Shaping a minibinder against a putative pre-16S rRNA nuclease

A helical tryptophan is the most distinctive residue at this site on a putative pre-16S rRNA nuclease. The site also includes a histidine and an asparagine on strands, and loops rich in valine and alanine.

The target sequence: MTGDRKPAPTCAAVAVLAFDFGTRRIGVAVGNTLVRVAHPLATIEQERNKRFDSIAELINEWRPAILVVGLPLHADGTEHAMTERARRFARQLQGRFRLAVEFSDERWTTELAQAALDAQGTQGTVARGARDQVAAQLILQSWLDQHERTPGRT

The starting binder, a helical protein of 89 residues: QSIVEILEESGMTPKQAVMVGIDFIIEAAKNKNNPELFREYAKNAAEIFKEYREEARKLLEEHKESLKEILKRYGYDYEEMMKLLKELQ

Here is the predicted structure of the unmutated complex.
């Protein structure tokens, strides 16, 4: 064992963008694999094709290595119509941006996001945009937690 | 190896680096009852913000209200944290 002086792979620390896909709005969160804390970033409300222009701007600005898409499932883990739309969105991201796209389970993230916003007193149009961003934050945090590595384990 | 060197070797942009600094502020607040971790995380944030001053000023202002609420949730005052970070720079 080469000892503790060389933390493995600080060069693998990367930015990650996560998306809470919806047909009208897309919540976006950002994080990294070094500290592994997710933050709300943006809400995209634009028409279908203009959405990807907004996403391209975020990708150019943040230079993520990985994109994460929330996978909406029924509570029992079965798929439904929004699941297929999220998978299509992921394929569009991969085809347009040539980045790795992964999924994260979001079965309870929307409810948790709404509860967090209710505790903060956020309302109205701001609440809807903020809710989508917090849902994306929870999606990303779940993904980061699942891909966590302790120092010295490689 | 300094935290700034780690971030630069990882290919992070100034914006990414500053967000890592903000993450360290949050982690410091979560660990306010562990003086060694608190100091380590606060120093990391201060080093990052010193290296990327303009981007740090911009992003800290942009995320001020969210950060203030997060810090309050962990029982730490936003203005106290910002004062500490300035002193550490």
């Amino acid at each position: 064992m080469t000892g503790d002086r060389k933390p493995a792979p600080t060069c693998a620390a990367v930015a990650v963008l996560a998306f809470d896909f919806g047909t009208r709005r897309i919540g976006v969160a950002v994080g990294n694999t070094l500290v592994r804390v997710a933050h709300p970033l943006a809400t995209i409300e634009q028409e279908r094709n203009k959405r990807f222009d907004s996403i391209a701007e975020l990708i150019n600005e943040w230079r993520p290595a990985i994109l994460v898409v929330g996978l909406p499932l029924h509570a029992d883990g079965t798929e439904h119509a929004m699941t297929e739309r999220a998978r299509r969105f992921a394929r569009q991201l991969q085809g347009r941006f040539r980045l790795a796209v992964e999924f994260s389970d979001e079965r309870w993230t929307t409810e948790l996001a709404q509860a967090a916003l209710d505790a903060q007193g956020t309302q109205g149009t701001v609440a809807r945009g903020a809710r989508d961003q917090v849902a994306a934050q929870l999606i990303l945090q779940s993904w980061l937690d699942q891909h966590e590595r302790t120092p010295g384990r490689t | 190896q300094s935290i700034v060197e780690i971030l630069e070797e990882s290919g992070m942009t100034p914006k990414q680096a500053v967000m890592v600094g903000i993450d360290f502020i949050i982690e410091a607040a979560k660990n306010k009852n562990n003086p060694e971790l608190f100091r380590e995380y606060a120093k990391n944030a201060a080093e990052i913000f010193k290296e990327y001053r303009e981007e740090a000023r911009k992003l800290l202002e942009e995320h001020k209200e969210s950060l203030k609420e997060i810090l309050k949730r962990y029982g730490y005052d936003y203005e106290e944290m910002m004062k500490l970070l300035k002193e550490l720079q």

All structures and binding effects here were computed, so read them as predictions, not measurements. Each design was made from the best one so far, the current lead, and compared with it. The starting binder could not be placed on the target with confidence.

The first design combined M19->F and I22->N in the binder's second helix, and predicted affinity stayed about level. One substitution added an aromatic ring and the other made a hydrophobic position polar, but no reliable pose emerged. Neither was kept.

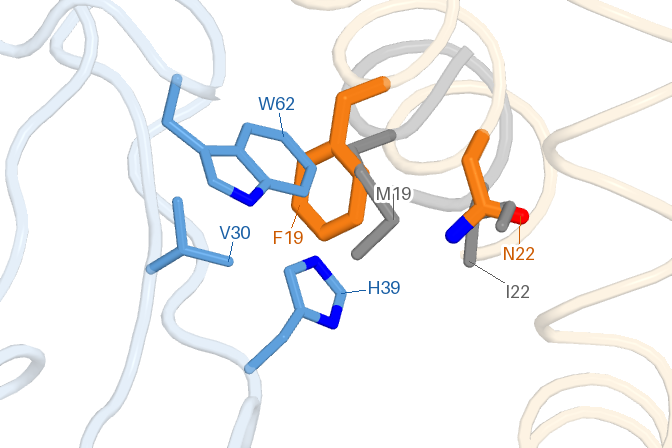
Binder M19->F and I22->N with target V30, H39 and W62, showing old side chains in gray, new ones in orange and target residues in blue. The close-ups each come from a single predicted structure, whose polar contacts are dashed; the discussion ignores those that don't recur across predictions.

Next came I6->M and L7->F in the binder's first helix and D23->E in its second, a design inferior by the score. Glutamate preserved the negative charge on a longer side chain. With placement still uncertain, no contact could explain the decline.

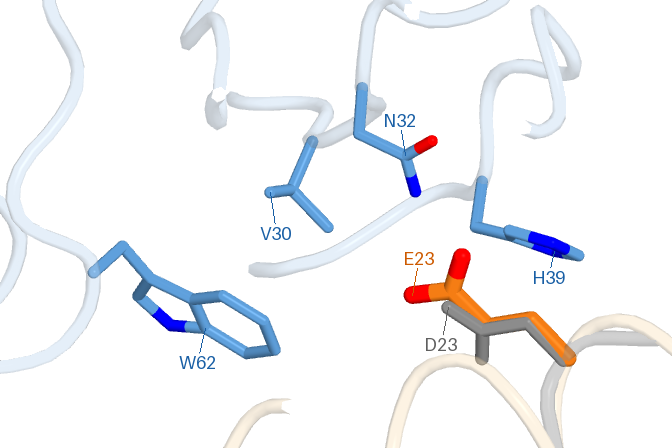
Binder D23->E with target V30, N32, H39 and W62, the old binder laid onto the new pose.

With D23->M alone, predicted affinity fell. A long hydrophobic side chain replaced the acid, and the pose remained unresolved. Removing the charge was evidently not enough.

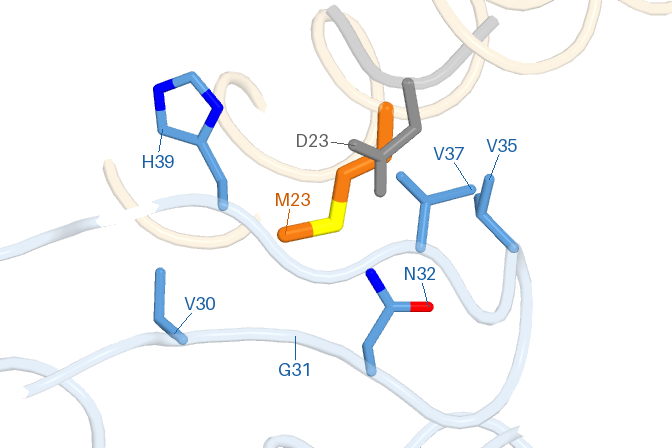
Binder D23->M with target V30, N32, V35, V37 and H39.

A design pairing D23->F with R73->E, in the binder's fourth helix, was predicted to bind more weakly. Without a dependable pose, the effect of the bulky ring could not be separated from that of the charge reversal.

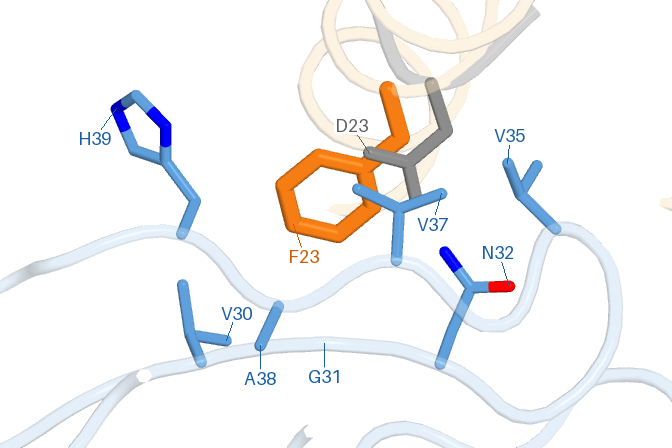
Binder D23->F with target V30, N32, V35, V37 and H39.

Combining D23->N with E51->K and L84->E, in the binder's third and fifth helices, lowered predicted affinity. Asparagine kept roughly the shape of aspartate without its charge, while the other substitutions reversed one charge and introduced another. No trustworthy contacts appeared, and the starting binder remained the current lead.

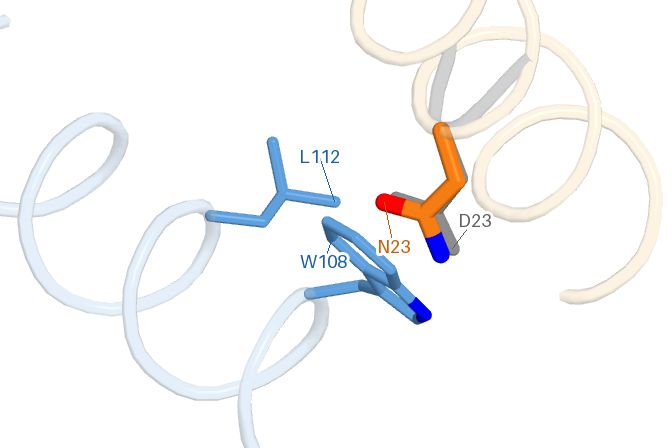
Binder D23->N with target W108 and L112, the old binder laid onto the new pose.

When D23->S and F24->W were made together, predicted affinity rose sharply. The binder now took a defined pose. Its S23 hydrogen-bonded to target N32 and H39 and lay against target V35 and V37, while its W24 rested on target L34 and V35. Serine probably suited a confined spot with both polar and hydrophobic walls, being small, neutral and able to hydrogen-bond, and tryptophan offered a broad face to the loop. The gain belonged to the pair, and this design became the current lead.

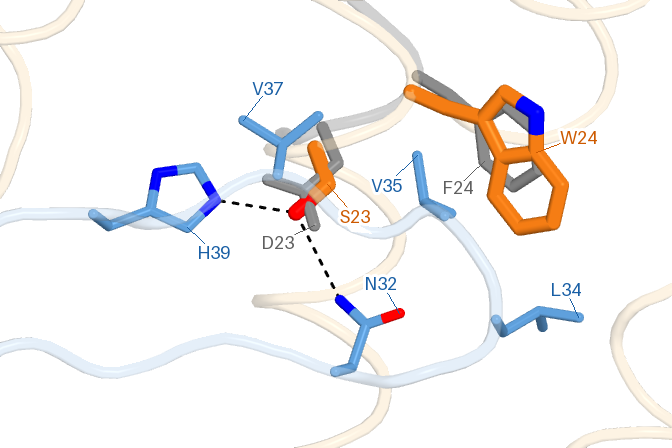
Binder D23->S and F24->W with target N32, L34, V35, V37 and H39.

The next design carried W24->Y and, in the binder's fourth helix, S66->I, and it was far inferior by the score. In the current lead, W24 covered target L34 and V35, and S66 only grazed target P40. After the substitutions the pose was no longer reliable, leaving the cause unclear, and the design was dropped.

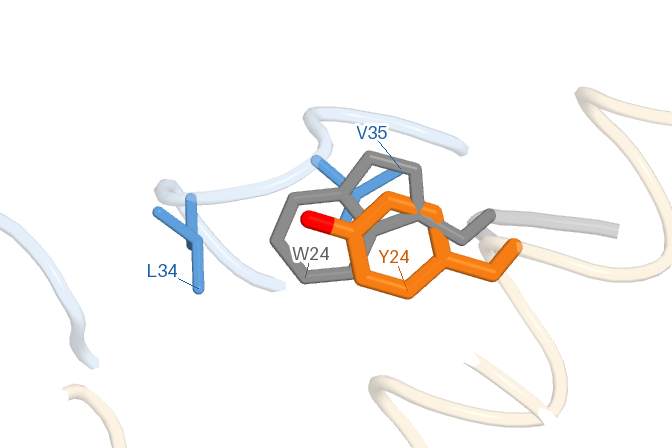
Binder W24->Y with target L34 and V35.

Pairing W24->Y with E80->D made predicted affinity fall. Tyrosine still met target V35 but lost the contact with L34. Binder position 80, in the fifth helix, made no lasting contact with either side chain, so the smaller ring was the likelier cause. The current lead was unchanged.

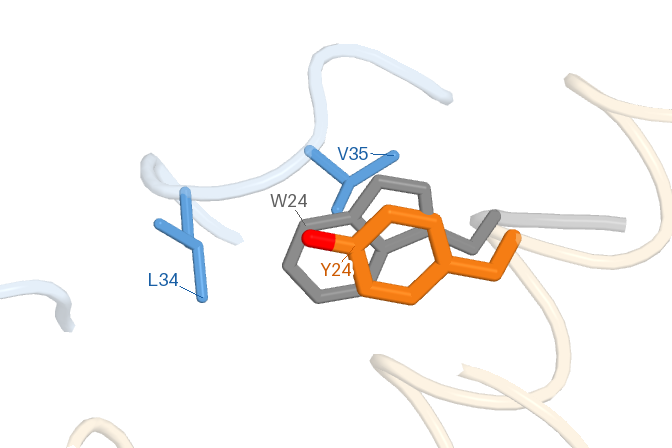
Binder W24->Y beside target L34 and V35.

A design with E27->I, H63->R and S66->I was predicted to bind much more tightly. Binder I27 touched target V35 and V37 as the glutamate had, presumably with a better match to their hydrophobic side chains. In the binder's fourth helix, H63 and S66 had only brushed target P40. Now R63 hydrogen-bonded to that proline's backbone and I66 packed against the same residue. Binder S23 lost its hydrogen bond to target N32. None of the substitutions could be credited alone, and all three passed into the current lead.

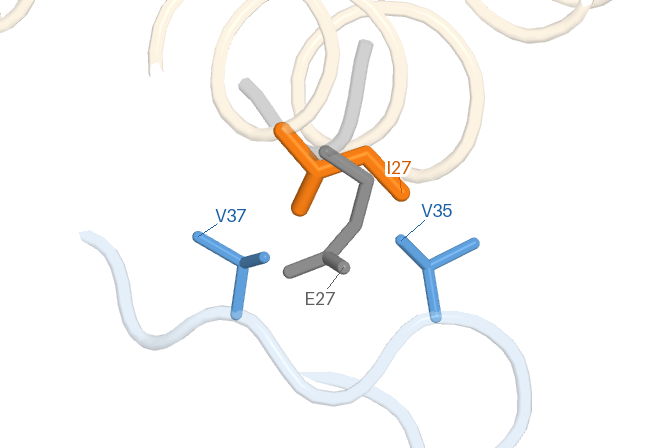
Binder E27->I with target V35 and V37.

On this background, W24->Y alone was superior by the score and was carried forward. The tryptophan had by now been packing only against target V35, and tyrosine did the same, so the contacts did not explain the gain. Perhaps the larger ring had lost its value once it no longer covered target L34. The current lead now held both Y24 and I66, a pair that had fared very poorly earlier, showing how much a substitution's effect can depend on the rest of the binder.

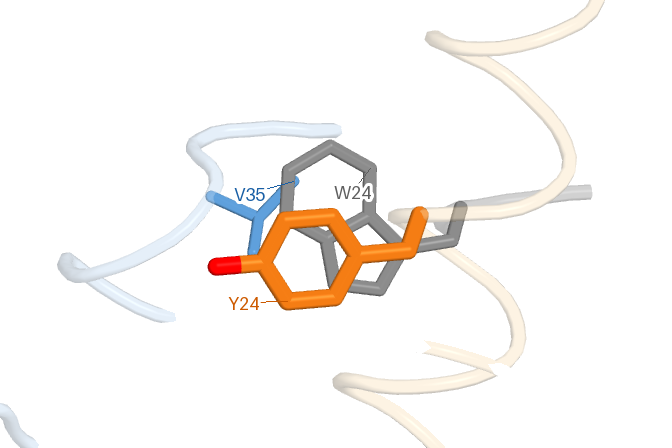
Binder W24->Y with target V35.

The substitution L7->V in the binder's first helix left predicted affinity essentially unchanged. Both side chains made only glancing contact with target L34, suggesting a peripheral position. Binder I6 gained a contact with target L34, while binder V20 lost one with target N32. Leucine was retained.

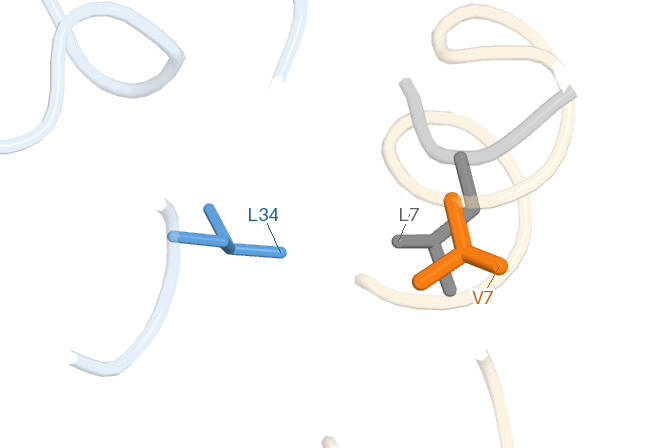
Binder L7->V with target L34.

With V20->A in its second helix, the binder was predicted to bind more weakly. Valine had packed against target N32, whereas alanine scarcely reached N32 and V35, probably leaving a gap. New contacts from binder M12 to target N32 and from binder T13 to target R63 did not make up the difference, and valine stayed.

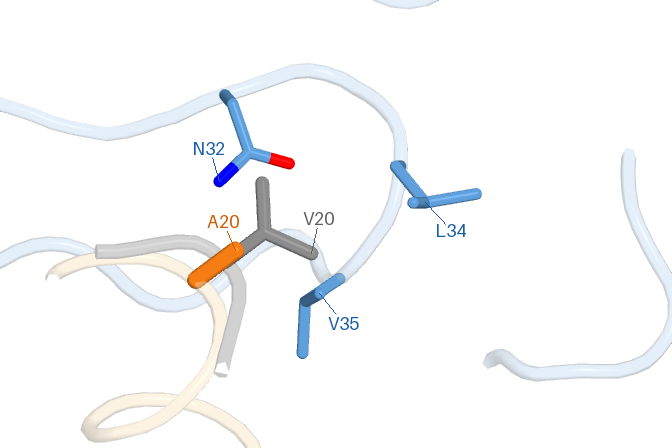
Binder V20->A with target N32, L34 and V35.

Making S23->M together with R63->H in the binder sent predicted affinity steeply down. This removed the hydroxyl that bonded to target H39 and the guanidinium group of the arginine that bonded to the backbone of target P40. The design had no credible pose to show which loss mattered more, and it was set aside.

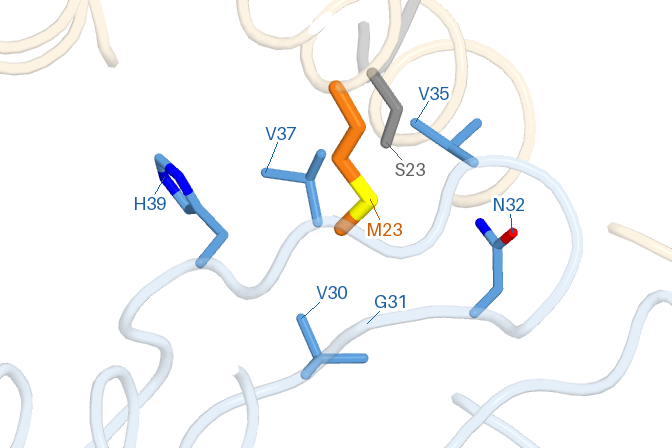
Binder S23->M with target V30, G31, N32, V35, V37 and H39.

By itself, S23->M was far inferior by the score. Methionine kept serine's contacts with target V35 and V37 and added V30 and G31, but gave up the hydrogen bond to H39. Its neighbors shifted too: binder Q16 traded packing against target A15 for W62, binder I27 picked up target V37, and binder V20 lost target N32. The longer side chain seemed to disturb the fit, with extra hydrophobic contact a poor exchange for the polar bond. Serine was kept.

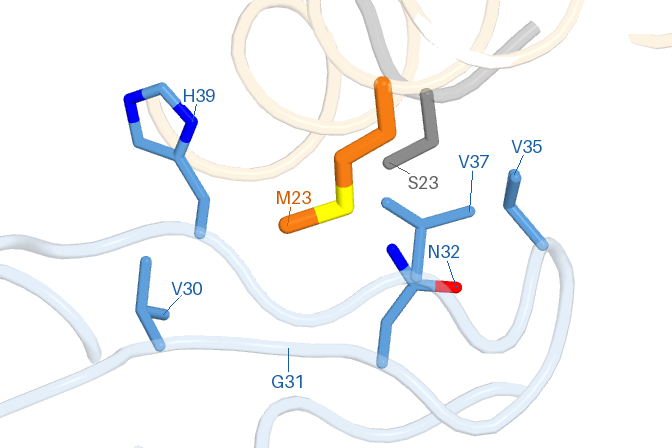
Binder S23->M among target V30, G31, N32, V35, V37 and H39.

A design with Q16->D in the binder's second helix was predicted to bind much more weakly. Glutamine had lain against target A15 and hydrogen-bonded to the backbone of target W62 and R63. With aspartate, the binder could not be placed reliably. Aspartate is shorter, charged and unable to donate side-chain hydrogen bonds, so it probably could not take over from the amide.

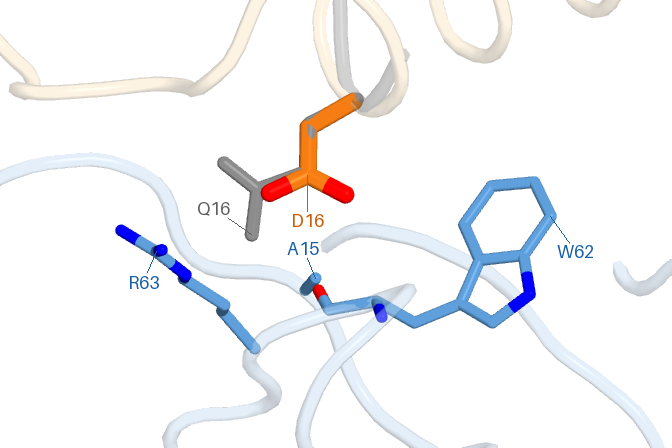
Binder Q16->D with target A15, W62 and R63, the variant laid onto the earlier design's pose.

The best design overall carried D23->S, F24->Y, E27->I, H63->R and S66->I relative to the start. It was far superior to the starting binder by the score, and its interface was modeled with confidence.

Its sequence: QSIVEILEESGMTPKQAVMVGISYIIIAAKNKNNPELFREYAKNAAEIFKEYREEARKLLEERKEILKEILKRYGYDYEEMMKLLKELQ

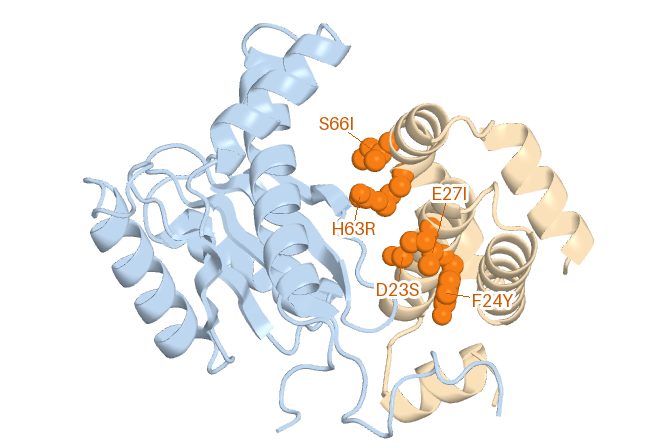
The final complex, with the target in pale blue, the binder in pale orange and side chains that differ from the start as orange spheres.

The predictions favored an interface carried mainly by the binder's second helix. They preferred a small polar serine at position 23 to bond with target H39, glutamine at 16 to reach the backbone of target W62 and R63, and valine at 20 to fill the space by target N32. Against target V35 they favored an aromatic ring at binder position 24, with tyrosine ahead of tryptophan only in the later background. Hydrophobic I27 by the same loop was favored as a group with binder R63 and I66, which had engaged target P40 when introduced.

Other modeled contacts were never probed individually. Binder K15 formed a salt bridge with target E61, binder M19 lay against target H39 and W62, and binder S10 and M12 met the loop at target A13 and V14. The predictions argued against a long or bulky side chain at binder position 23, most clearly methionine, against a short acid at 16, and against trimming position 20 to alanine.